Scientist: The target is the RNA-binding protein KhpA: MNVIELTEKIVKSLVQNPEAVTVKEFESDDENTILIQVMVDSDDMGRVIGKQGRTSNAIRTIVRASSYINDNKKIDINFDNF

The starting nanobody is: QLQLVETGGGLVKPGGSLRLSCVVSGFNLGYHWMAWVRQAPGKELEWVSDILSYEGSIYYADSVKGRFTISTDNAKNTLYLQMSSLKPEDTAVYYCARALFGRGDGYTYWGQGTQVTVSS

Predicted complex (target, then binder):
Amino acid sequence: MNVIELTEKIVKSLVQNPEAVTVKEFESDDENTILIQVMVDSDDMGRVIGKQGRTSNAIRTIVRASSYINDNKKIDINFDNF
Amino acid sequence: QLQLVETGGGLVKPGGSLRLSCVVSGFNLGYHWMAWVRQAPGKELEWVSDILSYEGSIYYADSVKGRFTISTDNAKNTLYLQMSSLKPEDTAVYYCARALFGRGDGYTYWGQGTQVTVSS
Repeated sequence: MNVIELTEKIVKSLVQNPEAVTVKEFESDDENTILIQVMVDSDDMGRVIGKQGRTSNAIRTIVRASSYINDNKKIDINFDNF
Repeated sequence: QLQLVETGGGLVKPGGSLRLSCVVSGFNLGYHWMAWVRQAPGKELEWVSDILSYEGSIYYADSVKGRFTISTDNAKNTLYLQMSSLKPEDTAVYYCARALFGRGDGYTYWGQGTQVTVSS
């Protein structure tokens, strides 16, 4: 499972409106960096971020761990809402 | 709705200090990359620094490392830039911006800017 699919599965499991979840990769000048944009419904933003960012940081940790094992790339994930 | 409002610019002598503020409304700045970007007269926009405060990530342009400090007060939804050891080449309009990614990538919202002038 690549990091985009992993990120999507994790985020969809956390939200009330999984149909609104969009996860896209953006191009980076650094071949060793993967840029990921996550969009969620506005009502779900607090769930994905969590208190003081604790949930979003846990998501980043999981996805970075998967990248380390599989392809050893740096991950930058942006969370936003419609 | 969404607003970023910079203050704290002014005239300062070389070697002096200034603190810029950006009050954000319409979103929680802790969720997003927040950046300072500057434009000197007749020059292109130059990324200065950014912060993702909930993650604790901070980056600086080489030209300002050791002289500028970015920070936030999340309770006041305010972004800061503490500038010290100011040089004439720091003269610019300084903008507060929200970005998609760190290191000056993907700016989505901008403030009006505040003028910083360092007189020789």

Where do they meet?

Colleague: On KhpA's helices and strands. Numbering each chain sequentially, the binder's Tyr31 and Tyr54 lie against the target's helical Ile49, and its Glu55 pairs with target Arg60 and Arg64. From the binder's CDR3 loop, Arg98, Phe101 and Gly102 reach the strands. All structures and binding outcomes here are computed predictions, not measurements.

Scientist: Take the best design so far as the template for each variant. What does L100F do in CDR3?

Colleague: It is predicted to weaken binding. Leu100 only grazes the target's Gln37 and Asn78. A ring may be too bulky there, but the variant cannot be placed reliably.

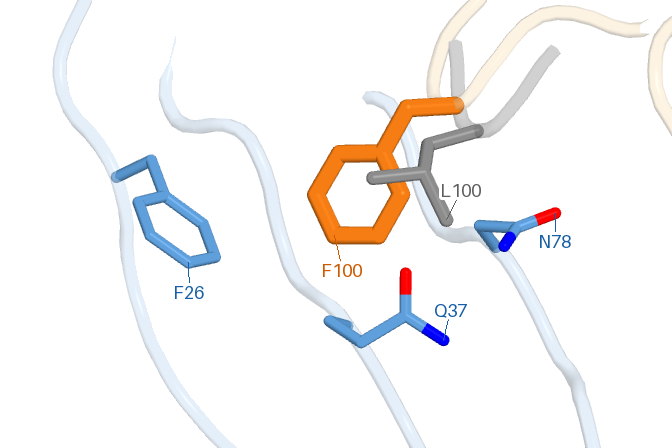
L100F, with the old side chain gray, the new one orange, and target Phe26, Gln37 and Asn78 blue. Each close-up shows one of several predicted models, with close polar atoms joined by dashes; a bond that most other predictions lack is treated as absent in the text.

Scientist: What about Y31N, Y54N and D105E, one in each CDR?

Colleague: This is expected to be a far stronger binder, and it becomes the template. Asn31 keeps the contact with target Ile49 but gives up Met45. Asn54 loses target Ile49 and Gln52, retaining Gly53 and a backbone hydrogen bond to Asn57. Asp105 brushed target Leu35, whereas Glu105 sits near the like-charged Asp29. These contacts don't explain the gain, and this variant alone cannot assign credit.

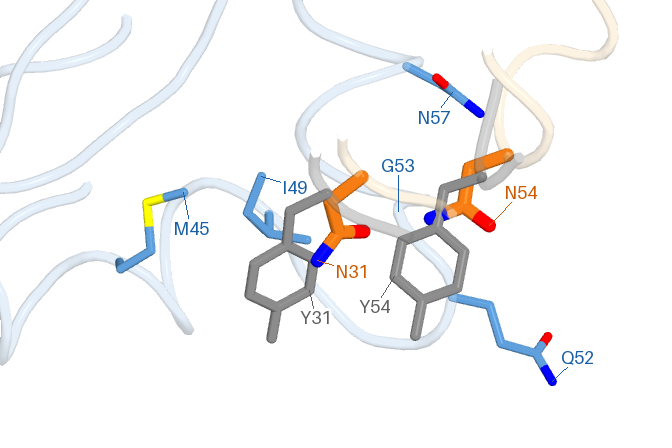
Y54N and Y31N beside target Met45, Ile49, Gln52, Gly53 and Asn57.

Scientist: And L52D in CDR2, with A99G and G102D in CDR3?

Colleague: Together they are predicted to weaken binding greatly. In the template, Leu52 skims target Arg60, Ala99 has no steady partner, and Gly102's backbone bonds to target Asp76. The new arrangement is uncertain, though Asp102 could repel that aspartate.

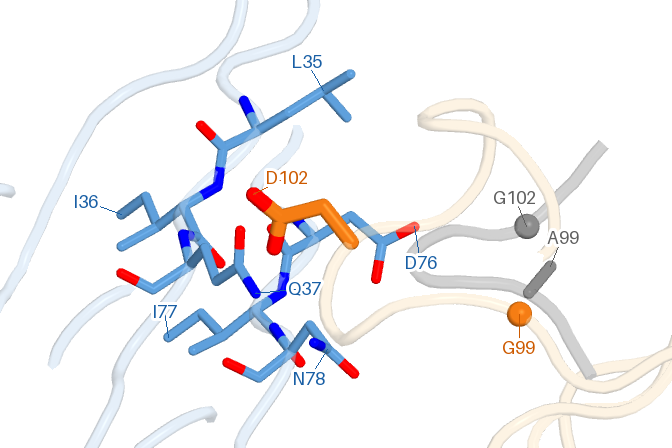
G102D and A99G overlaid on the template's pose, near target Gln37, Asp76 and Asn78.

Scientist: How do H32Y, N54E and L100I fare, across the three loops?

Colleague: The result is expected to be a much weaker binder. His32 lightly contacts the target strand around Phe79, Asn54 meets target Gly53 and Asn57, and Leu100 now rests on target Phe26. With no dependable placement for the variant, the cause stays open.

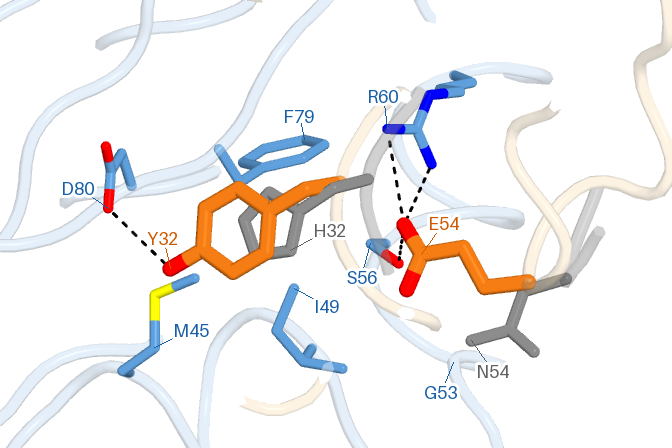
N54E and H32Y with target Ile49, Gly53, Arg60, Phe79 and Asp80.

Scientist: What does E55Q do in CDR2?

Colleague: It is predicted to weaken binding sharply. Glu55 forms a salt bridge with the target's helical Arg64. Glutamine's contacts are uncertain, but it has nearly the same shape without the charge, which suggests the charge matters.

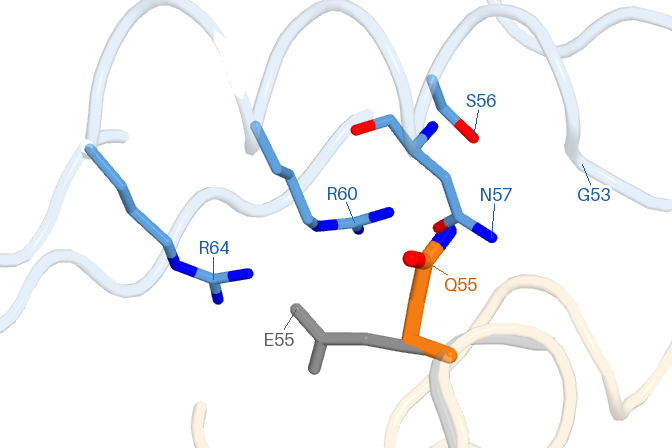
E55Q overlaid on the template's pose, near target Asn57, Arg60 and Arg64.

Scientist: And A99I in CDR3?

Colleague: A far weaker binder is expected. Ala99 makes no lasting target contact and the variant has no clear placement, so contacts offer no explanation. A bulky, branched side chain might distort the loop.

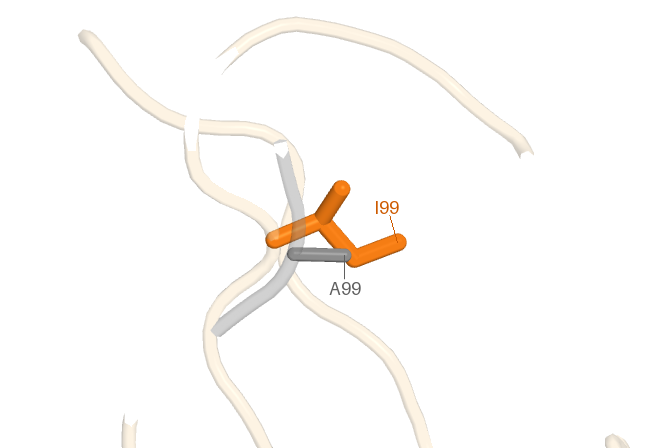
A99I overlaid on the template's pose, with no target residue close enough to draw.

Scientist: What about its neighbor, with L100V?

Colleague: That change is predicted to weaken binding greatly. Leu100 lies against target Phe26. Valine is also hydrophobic but shorter, so it may not reach the ring, although its position is unresolved.

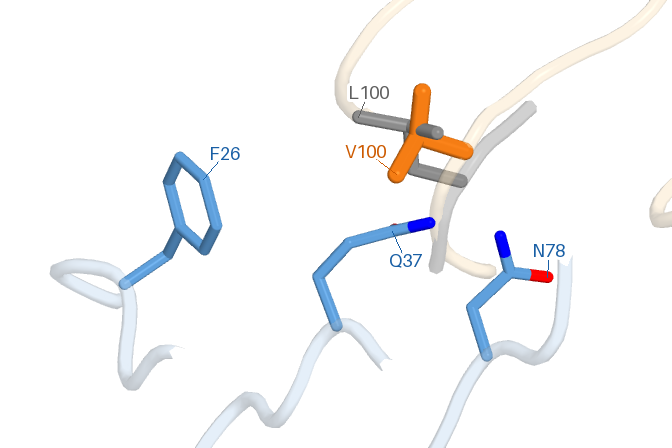
L100V beside target Phe26, Gln37 and Asn78.

Scientist: Suppose L100I comes with L52R and G56N in CDR2?

Colleague: That is expected to be a much weaker binder, with no trustworthy geometry. Gly56 has no regular target partner. Arg52 could repel target Arg60, which leucine grazes, and Ile100 might fit target Phe26 poorly. These effects cannot be separated.

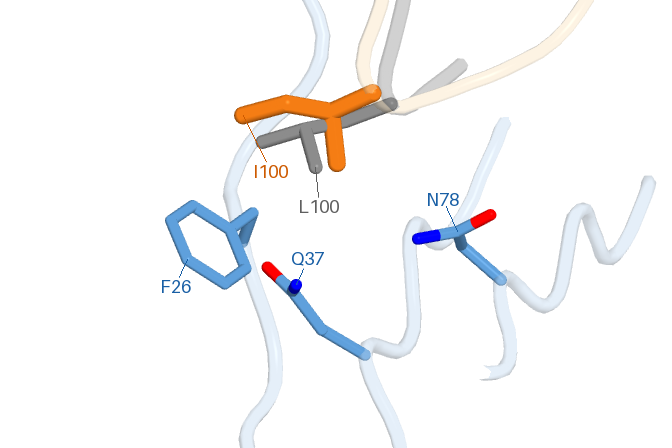
L100I beside target Phe26, Gln37 and Asn78.

Scientist: How about H32R in CDR1, with R98E and F101N in CDR3?

Colleague: They are predicted to weaken binding severely. His32 makes only glancing contact, but Arg98 pairs with target Asp80, and Phe101 spreads across target Phe26, Leu35, Ile36, Gln37, Asp76 and Asn78. The new contacts are unknown; reversing the charge and removing the ring could both hurt.

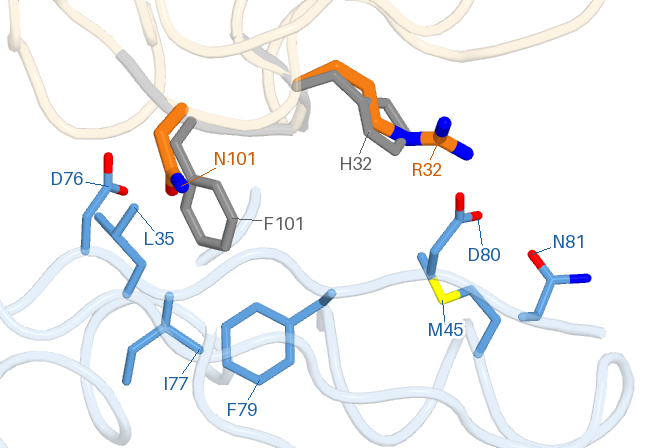
F101N and H32R overlaid on the template's pose, near target Leu35, Asp76, Phe79 and Asp80.

Scientist: And W33E in CDR1, with R98Y and F101L?

Colleague: This variant is expected to be a far weaker binder. Trp33 donates a hydrogen bond to target Asp76, which glutamate would tend to repel. Tyr98 cannot form the salt bridge to target Asp80, and Leu101 offers less surface. Without a reliable structure, each remains a possible cause.

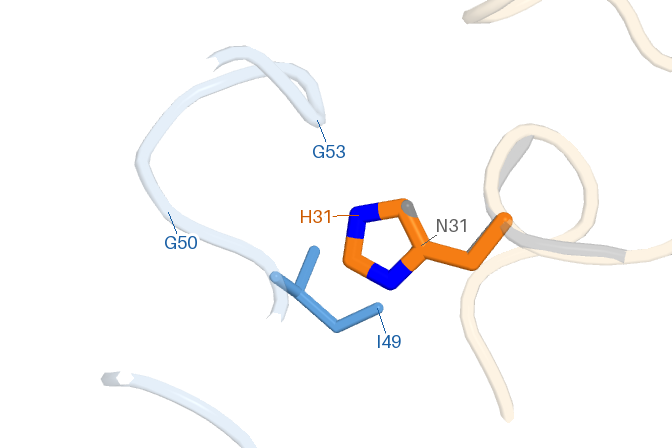
N31H overlaid on the template's pose, near target Ile49, Gly50 and Gly53.

Scientist: What does N31H do in CDR1?

Colleague: It is predicted to weaken binding greatly. Asn31 sits against the target's helical Ile49. Histidine's larger ring may fit that spot poorly, though where it settles is unclear.

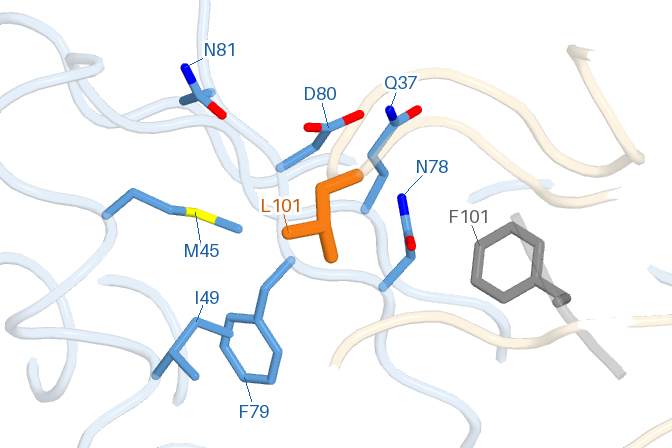
F101L overlaid on the template's pose, near target Gln37, Asn78, Phe79 and Asp80.

Scientist: What happens with F101M alone?

Colleague: A much weaker binder is expected, and its placement is uncertain. Methionine is hydrophobic but flexible, so Phe101's broad contact with the target strands probably depends on its flat, rigid shape.

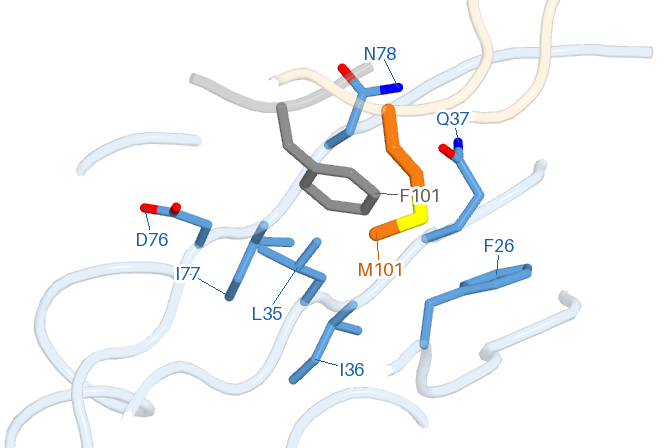
F101M with target Phe26, Leu35, Ile36, Gln37, Asp76 and Asn78.

Scientist: And R98Y, F101Y and G102Y together in CDR3?

Colleague: They are predicted to weaken binding drastically. They remove the charge facing target Asp80, add a hydroxyl to the ring lying on the strands, and put bulk where the backbone approaches target Asp76. No credible arrangement emerges to tell these apart.

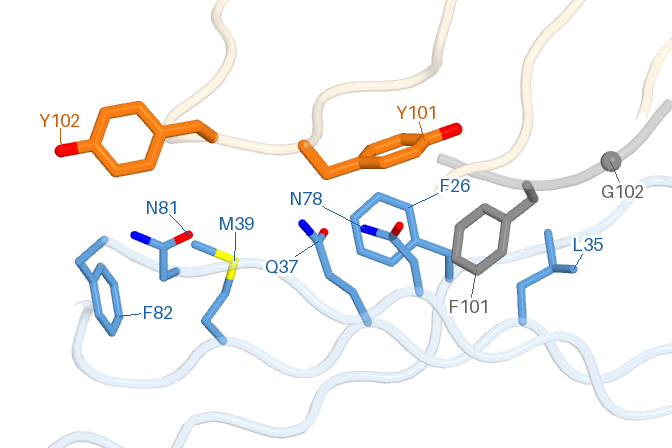
F101Y and G102Y overlaid on the template's pose, near target Phe26, Leu35, Gln37 and Asn78.

Scientist: What about N31L in CDR1?

Colleague: It is expected to give a far weaker binder. Leucine might seem a natural partner for target Ile49, yet the variant has no well-defined fit. Asparagine's polarity or backbone preferences may support the loop.

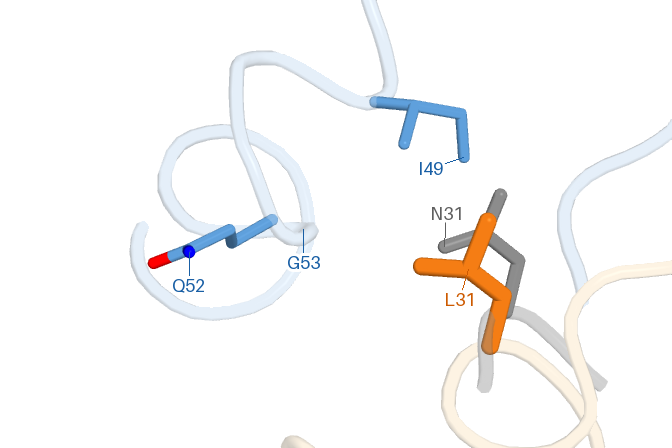
N31L beside target Ile49, Gln52 and Gly53.

Scientist: What about N54Y in CDR2?

Colleague: It is predicted to strengthen binding, and this variant becomes the template. The restored Tyr54 keeps the contact with target Gly53 and the backbone bond to Asn57, while regaining Ile49 and Gln52. Binder Glu55 also recovers its salt bridge to target Arg60. The ring probably covers surface that asparagine cannot reach.

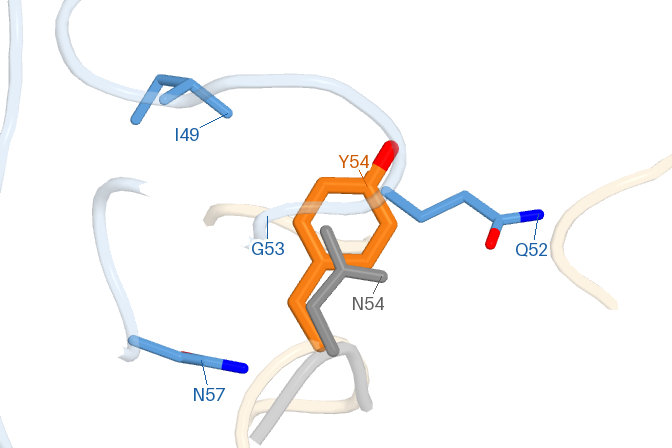
N54Y beside target Ile49, Gln52, Gly53 and Asn57.

Scientist: How do L100F, F101P and G102P fare in CDR3?

Colleague: They are expected to make a much weaker binder. Phe100 trades target Phe26 for Leu35, Pro101 retains only Leu35, and Pro102, lacking a backbone NH, loses the bond to target Asp76. The binder also loses the links from Trp33 to target Asp76, Glu55 to Arg60, and Glu105 to Leu35. A new salt bridge from Arg103 to target Asp76, and Glu105's packing against target Asp29, apparently cannot compensate.

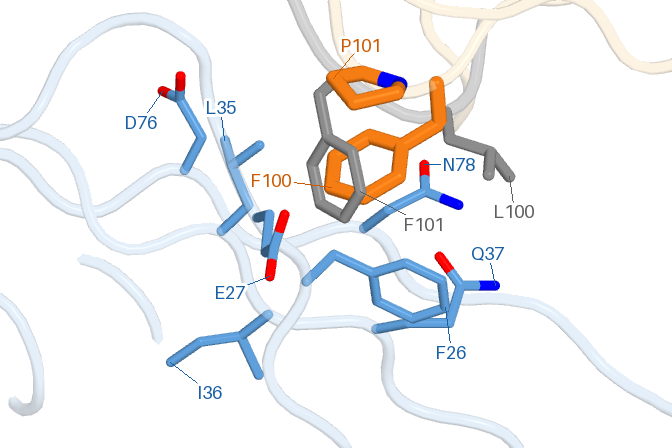
F101P and L100F with target Phe26, Leu35, Gln37, Asp76 and Asn78.

Scientist: And N31Y in CDR1?

Colleague: That is predicted to weaken binding greatly. Both residues touch target Ile49, so contacts don't explain the difference. It does isolate position 31, suggesting that Y31N contributed to the earlier gain.

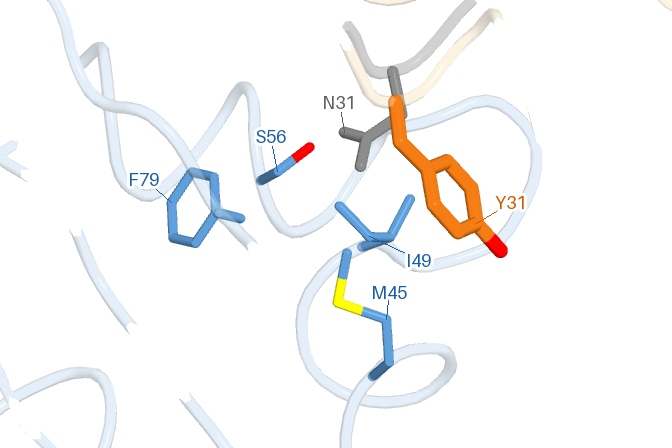
N31Y beside target Met45, Ile49, Ser56 and Phe79.

Scientist: What does F101H do?

Colleague: A far weaker binder is expected, with unresolved contacts. Histidine keeps a flat ring, but a smaller, more polar one, which probably suits target Phe26 and Leu35 less well than phenylalanine does.

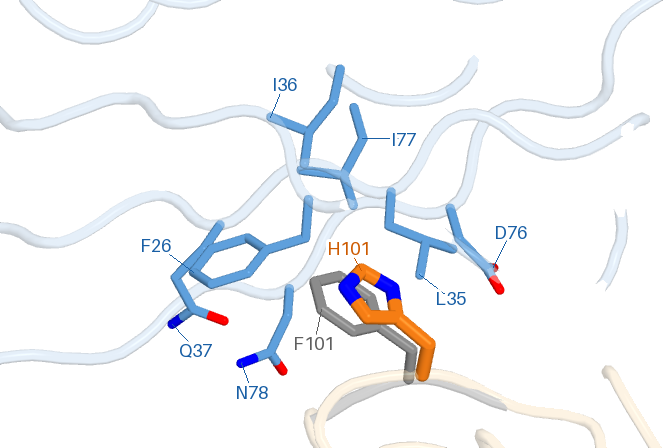
F101H with target Phe26, Leu35, Ile36, Gln37, Asp76 and Asn78.

Scientist: And E55H in CDR2, with R103Y and E105H in CDR3?

Colleague: The combination is predicted to weaken binding sharply. His55 rests against target Asn57 and Arg60, without the salt bridges to Arg60 and Arg64. Position 103 has no steady contact either way. His105 keeps target Leu35, removes the like-charge pairing with Asp29 and hydrogen-bonds to Glu27's backbone. Given E55Q, the lost charge at 55 is a likely cause.

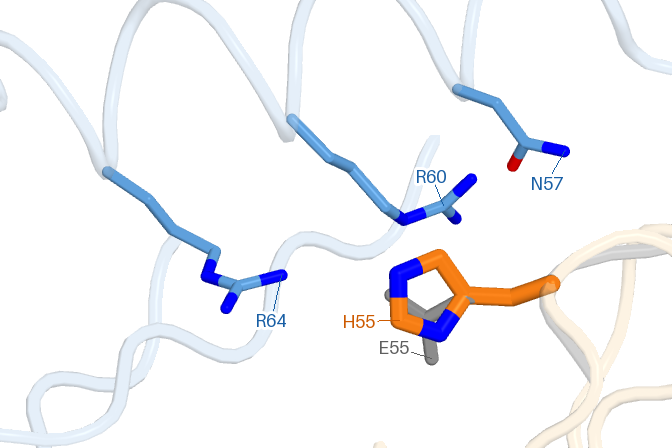
E55H beside target Asn57, Arg60 and Arg64.

Scientist: Which design ranks highest overall?

Colleague: The one that differs from the start by Y31N and D105E: QLQLVETGGGLVKPGGSLRLSCVVSGFNLGNHWMAWVRQAPGKELEWVSDILSYEGSIYYADSVKGRFTISTDNAKNTLYLQMSSLKPEDTAVYYCARALFGRGEGYTYWGQGTQVTVSS

It is expected to be a far stronger binder than the start, with moderate confidence in its modelled interface.

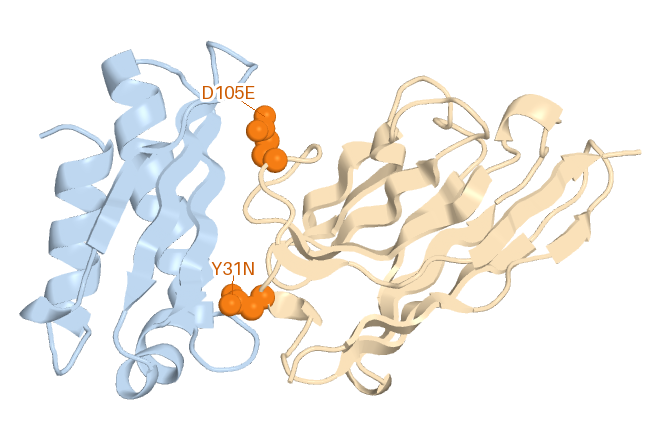
The final complex, with KhpA pale blue, the nanobody pale orange, and side chains differing from the start as orange spheres.

Scientist: So what does KhpA want from a binder?

Colleague: On the strands, the predictions favor a large, nonpolar ring at binder position 101, with phenylalanine beating methionine and histidine, and leucine at 100 over valine or phenylalanine. Near target Ile49, they favor tyrosine at 54 but small, polar asparagine at 31. They also favor a negative Glu55 facing target Arg60 and Arg64.

The binder's Arg98 pairs with target Asp80, and its Trp33 and Gly102 bond to target Asp76. These look worth keeping, although they change only in combinations, as does Glu105, whose own value is unclear. The predictions argue against neutralizing position 55, enlarging Asn31 or Ala99, and reshaping CDR3 from 100 to 102, even with substitutions that look conservative.